The target is the TnpV protein from Bacillota, possibly a single domain of it: MKKIEYIEINGLLYPNLKIESLKQLNLTRFGRMRLNFLKEHHKIIYTNMLTNNTLNEHLQSIDDEANQLYDKLIDDYKKNRNITEELKEENQLVWIHEMNNIENCVLEVILMEVIYSL

The starting design is a 93-residue minibinder: LRAEKMALQRQIEPLENKMHDIRARGRRREMALIRTGGGAGARRQAAAEDAADAREKRPLQAEYDRLMPRFHFLAFVIRLLAEANGDDNPDNN

Here is the predicted structure of the unmutated complex.
Amino acid sequence: MKKIEYIEINGLLYPNLKIESLKQLNLTRFGRMRLNFLKEHHKIIYTNMLTNNTLNEHLQSIDDEANQLYDKLIDDYKKNRNITEELKEENQLVWIHEMNNIENCVLEVILMEVIYSL
Amino acid sequence: LRAEKMALQRQIEPLENKMHDIRARGRRREMALIRTGGGAGARRQAAAEDAADAREKRPLQAEYDRLMPRFHFLAFVIRLLAEANGDDNPDNN
Repeated sequence: MKKIEYIEINGLLYPNLKIESLKQLNLTRFGRMRLNFLKEHHKIIYTNMLTNNTLNEHLQSIDDEANQLYDKLIDDYKKNRNITEELKEENQLVWIHEMNNIENCVLEVILMEVIYSL
Repeated sequence: LRAEKMALQRQIEPLENKMHDIRARGRRREMALIRTGGGAGARRQAAAEDAADAREKRPLQAEYDRLMPRFHFLAFVIRLLAEANGDDNPDNN
């Protein structure tokens, strides 16, 4: 026998189903960004995944994909721009500037190709 | 219940898709400013385009907000009925 409770949203009563917790074990910023993207802008997909108990699996999958791409792209940009530990030692300010630029380029790719992709 | 949910989904999806396209356009515009170090003129033009996007989205958002609560409610009720009956496929088409 399943216990059914109700919650109120916008003056309407909804069954408080035993939906998987949005417990974010191992989710990084990327998984959380995906969640916010769906909740705010794609509520059809969000609601269906939430009520079908597939949301947490989806978020973890997106988070893993984004982190794998992040690590790959960071390495690729560092190699292509010859960003080395010697540069960090010789001119820390230049190194910091280059790493920030690389970070911004990488995040742009991840946002467009993974996080905001449907 | 399922028929009504699907009818609402068909009404809401075009609104959601159009608003998605408008937001994507804005994101590309913002990234272009960052890449080129946009000056005051480029930023003024981008702000004008952002304002036009907001005007375009406003009626879409209004209709979306009108329809979405019922869709959300039906999705939860359909899940509830499936759990009570032991059915794991509540959106069977």

Two binder helices lie against the target. The first runs past target N48, the stretch from H41 to I44, and on to Y116 and E108. The second covers target K43, I44, T47 and T51 and reaches the nonpolar P15, L17 and I19. All structures and outcomes here are computed predictions, untested by experiment. Each round mutates the binder and ranks the variant against the best design so far.

## Round 1: I12L+E16K

The calculation disfavors I12L+E16K. Binder I12 originally rests on target I44, while E16 lies against H42 and I44 and hydrogen-bonds to the backbone of K43 and I44. The variant cannot be placed reliably. Lysine cannot accept hydrogen bonds as glutamate does, a plausible cause, though the two mutations are not separated here.

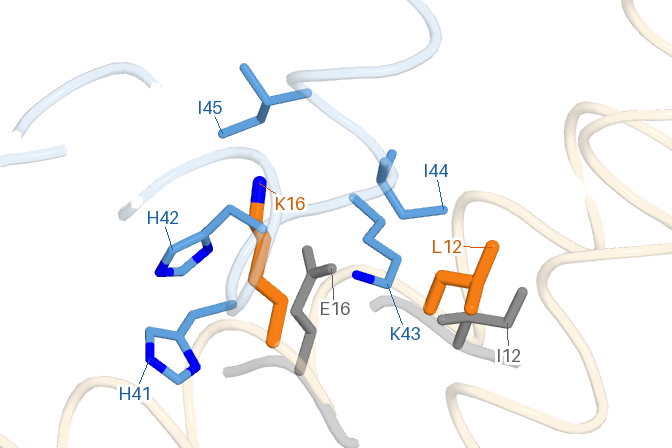
I12L+E16K laid onto the earlier pose near target H41 to I45, with old side chains gray, new ones orange and target residues blue. Throughout, dashed lines are the polar contacts of just the one model drawn; the discussion ignores those that don't recur across predictions.

## Round 2: P69L

P69L is also disfavored. Binder P69, in helix 2, has no lasting contact with the target, yet the leucine variant yields no dependable pose. The contacts do not explain this; proline may shape the helix in a way its neighbors need.

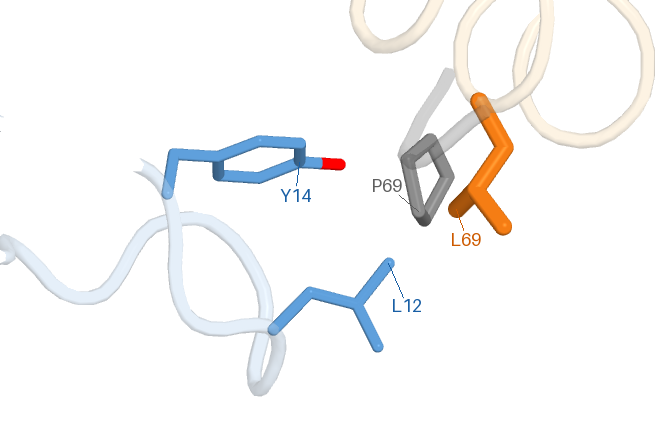
P69L with target L12 and Y14.

## Round 3: K5H

With K5H, the calculation again favors the starting design. Binder K5, early in helix 1, hydrogen-bonds to target N48, and the variant's placement is uncertain. Shorter, stiffer histidine may be unable to reach that partner.

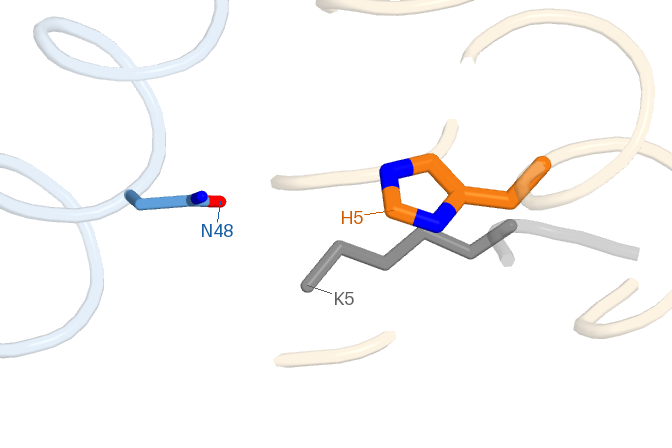
K5H with target N48.

## Round 4: D91F

D91F is neither favored nor disfavored, and is not kept. In the binder's terminal loop, D91 only grazes target N48 and N52, whereas phenylalanine settles against N52. A ring on a polar side chain probably buries too little nonpolar surface to matter.

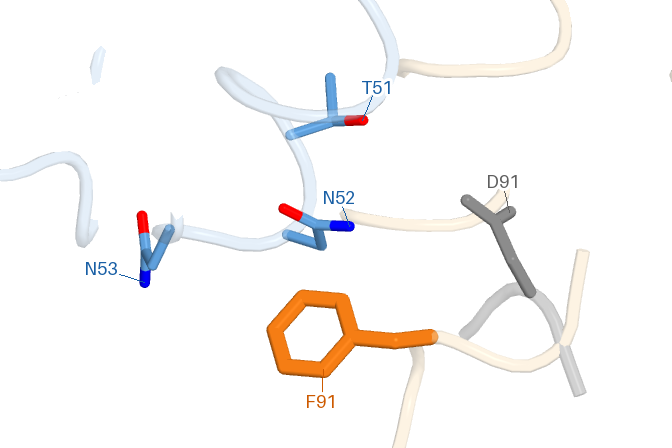
D91F near target T51, N52 and N53, with the old binder laid onto the new pose.

## Round 5: E16L

E16L is disfavored by the calculation, and no convincing complex emerges. Leucine could still offer nonpolar contact to target I44, but its side chain cannot hydrogen-bond to the backbone of K43 and I44. This single mutation suggests that the binder needs the carboxylate of E16.

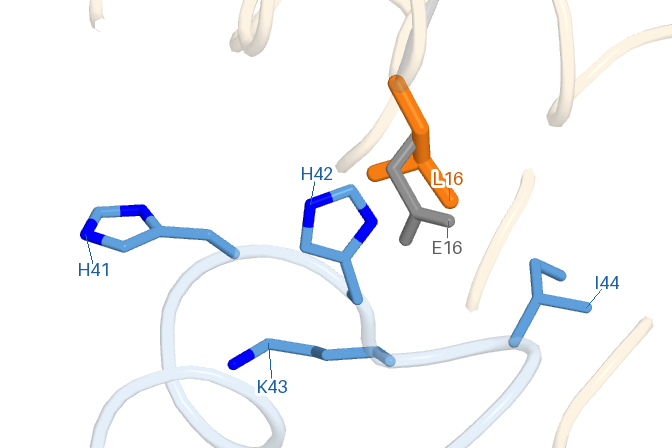
E16L laid onto the earlier pose, beside target H41 to I44.

## Round 6: I12A+R27F

I12A+R27F is strongly favored and becomes the best design so far. Where binder R27 meets only target Y116, phenylalanine lies against L111, M112 and Y116, a hydrophobic patch suited to an uncharged ring. Binder A12 almost withdraws from target I44, and neighboring E13 now touches it. Binder E16 gains a hydrogen bond to target H42, while R79 loses one to the T51 backbone. This round alone cannot divide the credit between the mutations.

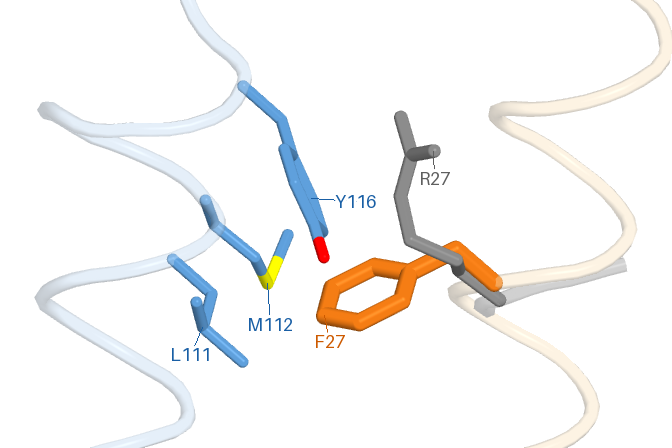
R27F with target L111, M112 and Y116.

## Round 7: F27S

The calculation strongly disfavors F27S. Serine keeps none of the ring's contacts with target L111, M112 and Y116, and binder Y64 stops resting against target K43. Since A12 is unchanged, the drop points to coverage of this patch by F27 as a major contribution.

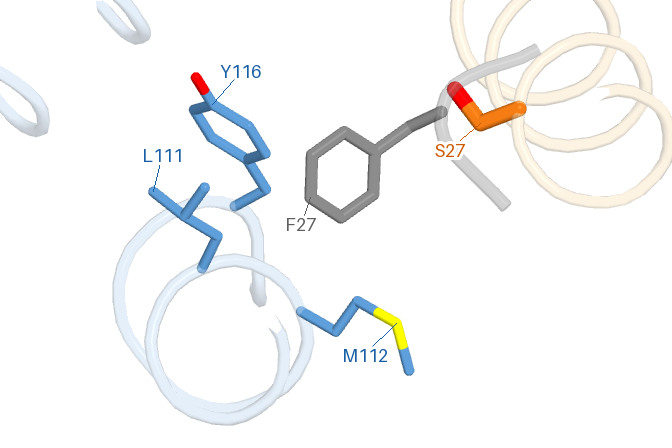
F27S with target L111, M112 and Y116.

## Round 8: A75L

A75L is heavily disfavored. Binder A75, in helix 2, just brushes target T47 and T51, and with leucine there is no trustworthy pose. The gap may fit a methyl group but little more.

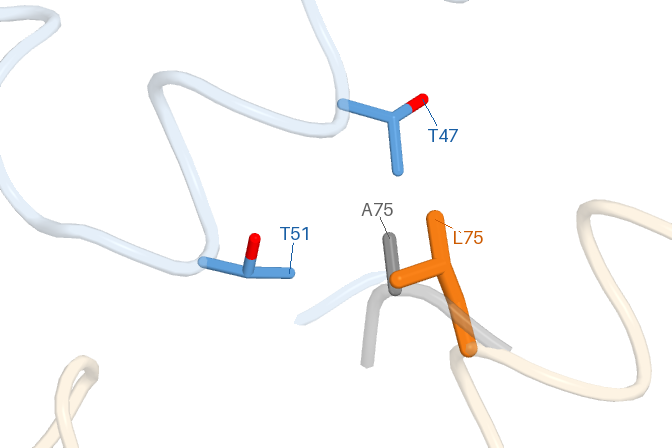
A75L with target T47 and T51.

## Round 9: M31Y

M31Y leaves the ranking essentially unchanged, so M31 stays. Methionine lies against target E108, and tyrosine keeps that contact while extending to L111. Binder F27 already covers L111, which may leave little to gain.

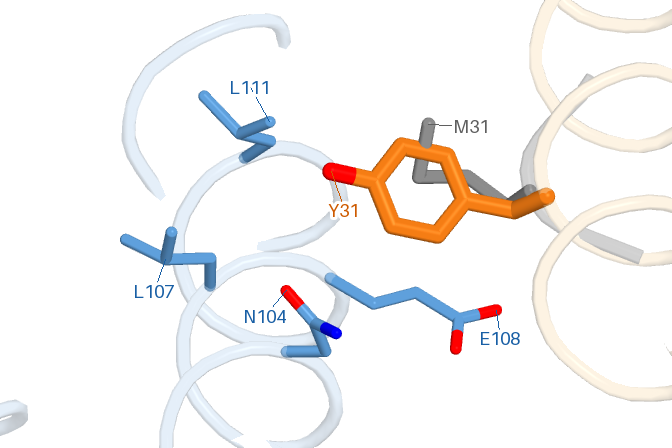
M31Y with target N104, L107, E108 and L111.

## Round 10: A12S

The calculation is indifferent to A12S, and alanine is retained. Serine makes fuller contact with target I44, but a hydroxyl presumably has little to offer a hydrocarbon side chain. Either small residue seems acceptable.

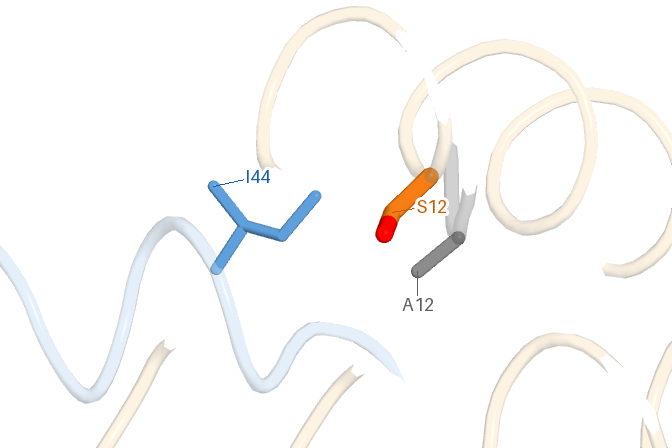
A12S with target I44.

## Round 11: E13V+E16R

E13V+E16R is strongly disfavored, leaving the binder without a reliable placement. Beforehand, binder E13 touches target I44, and E16 hydrogen-bonds to H42 and the backbone of K43 and I44. Arginine puts a positive donor where an acceptor sat. That fits the other replacements of E16, although E13V may share the blame.

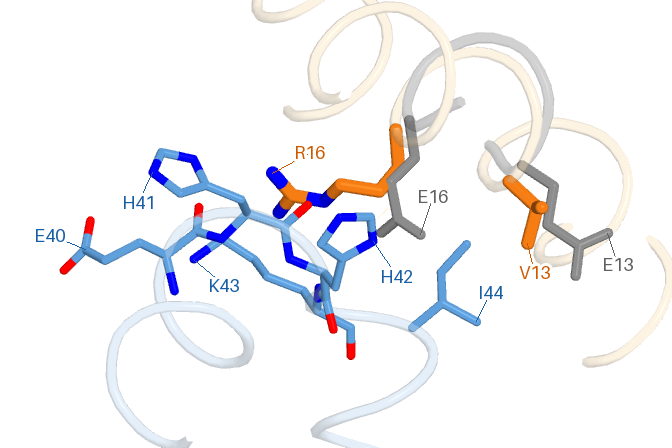
E13V+E16R laid onto the earlier pose, beside target E40 to I44.

## Round 12: R23F

R23F is favored by the calculation and is carried forward. Binder R23 lies against target H41 and hydrogen-bonds to its side chain and backbone. Phenylalanine gives up those bonds but nestles among target F37, H41 and Y116, and binder H20 now reaches F37 too. Filling this aromatic site, one helical turn from F27, appears to outweigh the lost polar contacts.

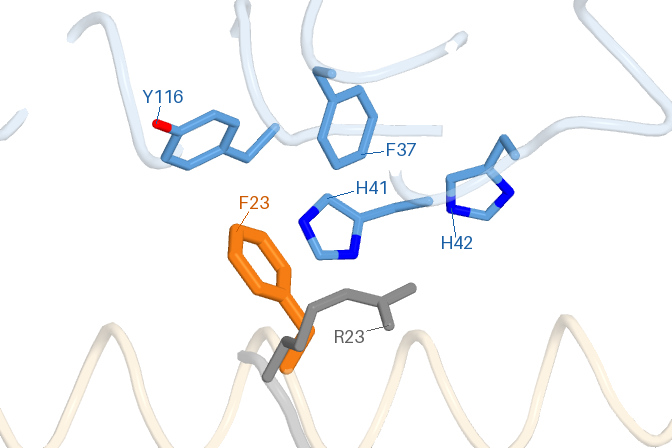
R23F with target F37, H41, H42 and Y116.

## Round 13: Y64F

Y64F comes out about level with the best design so far and is set aside. Removing the hydroxyl costs a hydrogen bond to the target K43 backbone, but the ring stays on K43 and adds I44. Binder E16 loses its bond to target H42 and gains contact with H41, while H20 leaves target L118. These gains and losses may cancel.

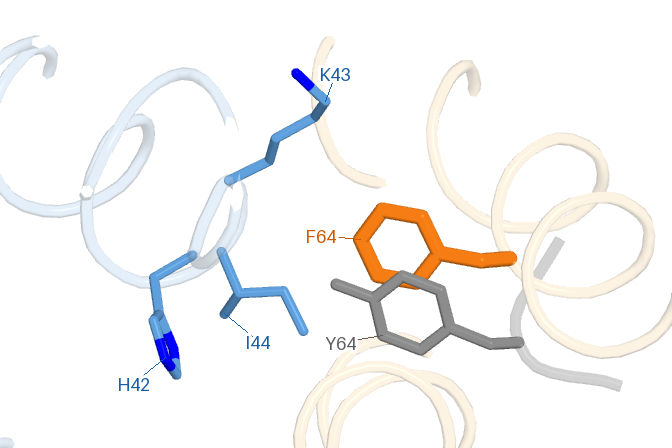
Y64F with target H42, K43 and I44.

## Round 14: A75Q

The calculation disfavors A75Q. Glutamine presses on target T47 and T51, which alanine only skims, and hydrogen-bonds to T51. However, binder K5 and Q9 both lose their hydrogen bonds to target N48. Together with A75L, this suggests that bulk here disturbs how the binder sits, even when local contacts look attractive.

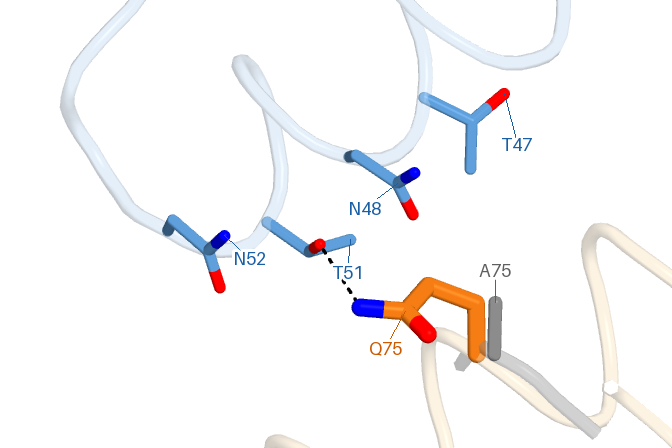
A75Q with target T47, N48, T51 and N52.

## Round 15: E13K+F76L

E13K+F76L makes no clear difference and is not adopted. Binder K13 touches target I44 as glutamate does, so charge there may matter little. L76 keeps the contact with target T51 and adds L17, while binder A75 moves against T51. Both positions seem tolerant, unless opposing effects hide each other.

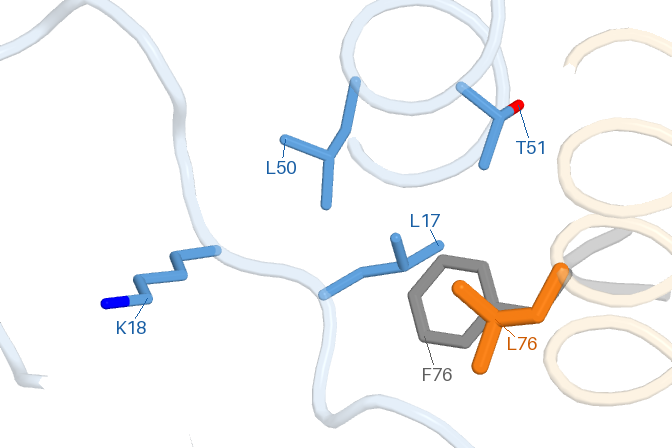
F76L with target L17, K18, L50 and T51.

## Round 16: H20M+D91L

H20M+D91L is disfavored. Methionine keeps binder H20's contacts with target F37 and H42, but loses L118 and the hydrogen bond to H42. L91 gives up aspartate's faint contact with target N52. Binder F23 also leaves target F37 and Y64 loses its bond to the K43 backbone, although E16 gains contact with H41. Given the neutral D91F, H20M is the likelier cause, but it is not tested alone.

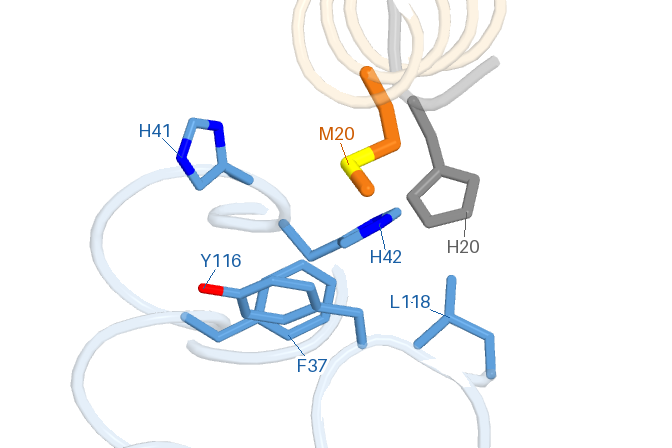
H20M with target F37, H41, H42, Y116 and L118.

## Round 17: A24I

The calculation favors A24I, and it is kept. Binder A24 makes no persistent contact, whereas isoleucine reaches target Y116. It probably extends the nonpolar surface that binder F23 and F27 already present to that ring.

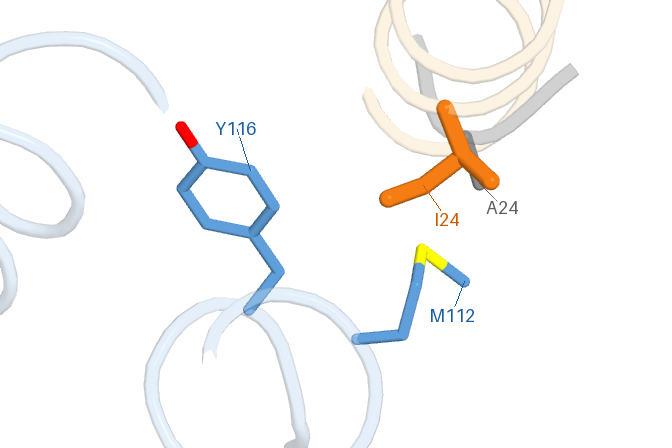
A24I with target M112 and Y116.

## The final design

The best design overall carries I12A+R23F+A24I+R27F and is strongly favored over the start: LRAEKMALQRQAEPLENKMHDIFIRGFRREMALIRTGGGAGARRQAAAEDAADAREKRPLQAEYDRLMPRFHFLAFVIRLLAEANGDDNPDNN

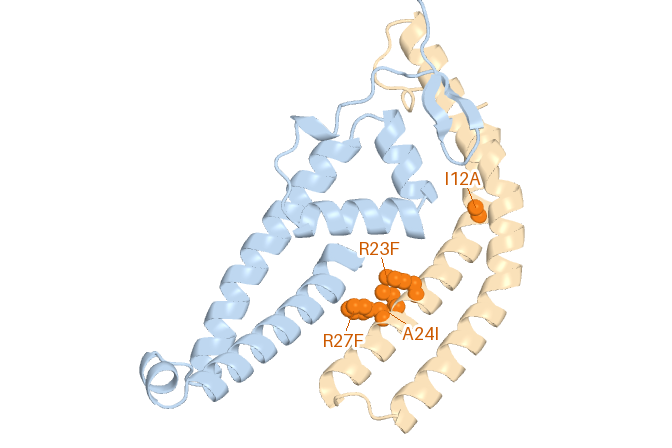
The final complex, with the target pale blue, the binder pale orange and the side chains from I12A+R23F+A24I+R27F as orange spheres.

## What this target wants

The predictions favor a first helix that pairs a hydrophobic patch with a polar anchor. The patch consists of aromatic rings at binder positions 23 and 27 and isoleucine at 24, which surround target Y116 and together reach F37, H41, L111 and M112. The anchor is binder E16, hydrogen-bonded to target H42 and the backbone of K43 and I44. Lysine at position 5 is preferred to histidine opposite target N48, and H20 is probably worth keeping opposite H42.

In the modelled second helix, binder Y64, M68 and F71 cover target K43, I44 and T47, while F76, R79, L80 and E83 gather around target L17. Of these, only 64 and 76 are varied, and each appears to accept another large nonpolar side chain. The alternatives that rank level at binder positions 12, 13, 31 and 91 suggest some freedom there, and show that added contact need not improve predicted binding.

The calculations argue against replacing E16 with a nonpolar or positive residue, putting a small polar side chain at 27, exchanging P69 for leucine, or enlarging A75 where it faces target T47 and T51.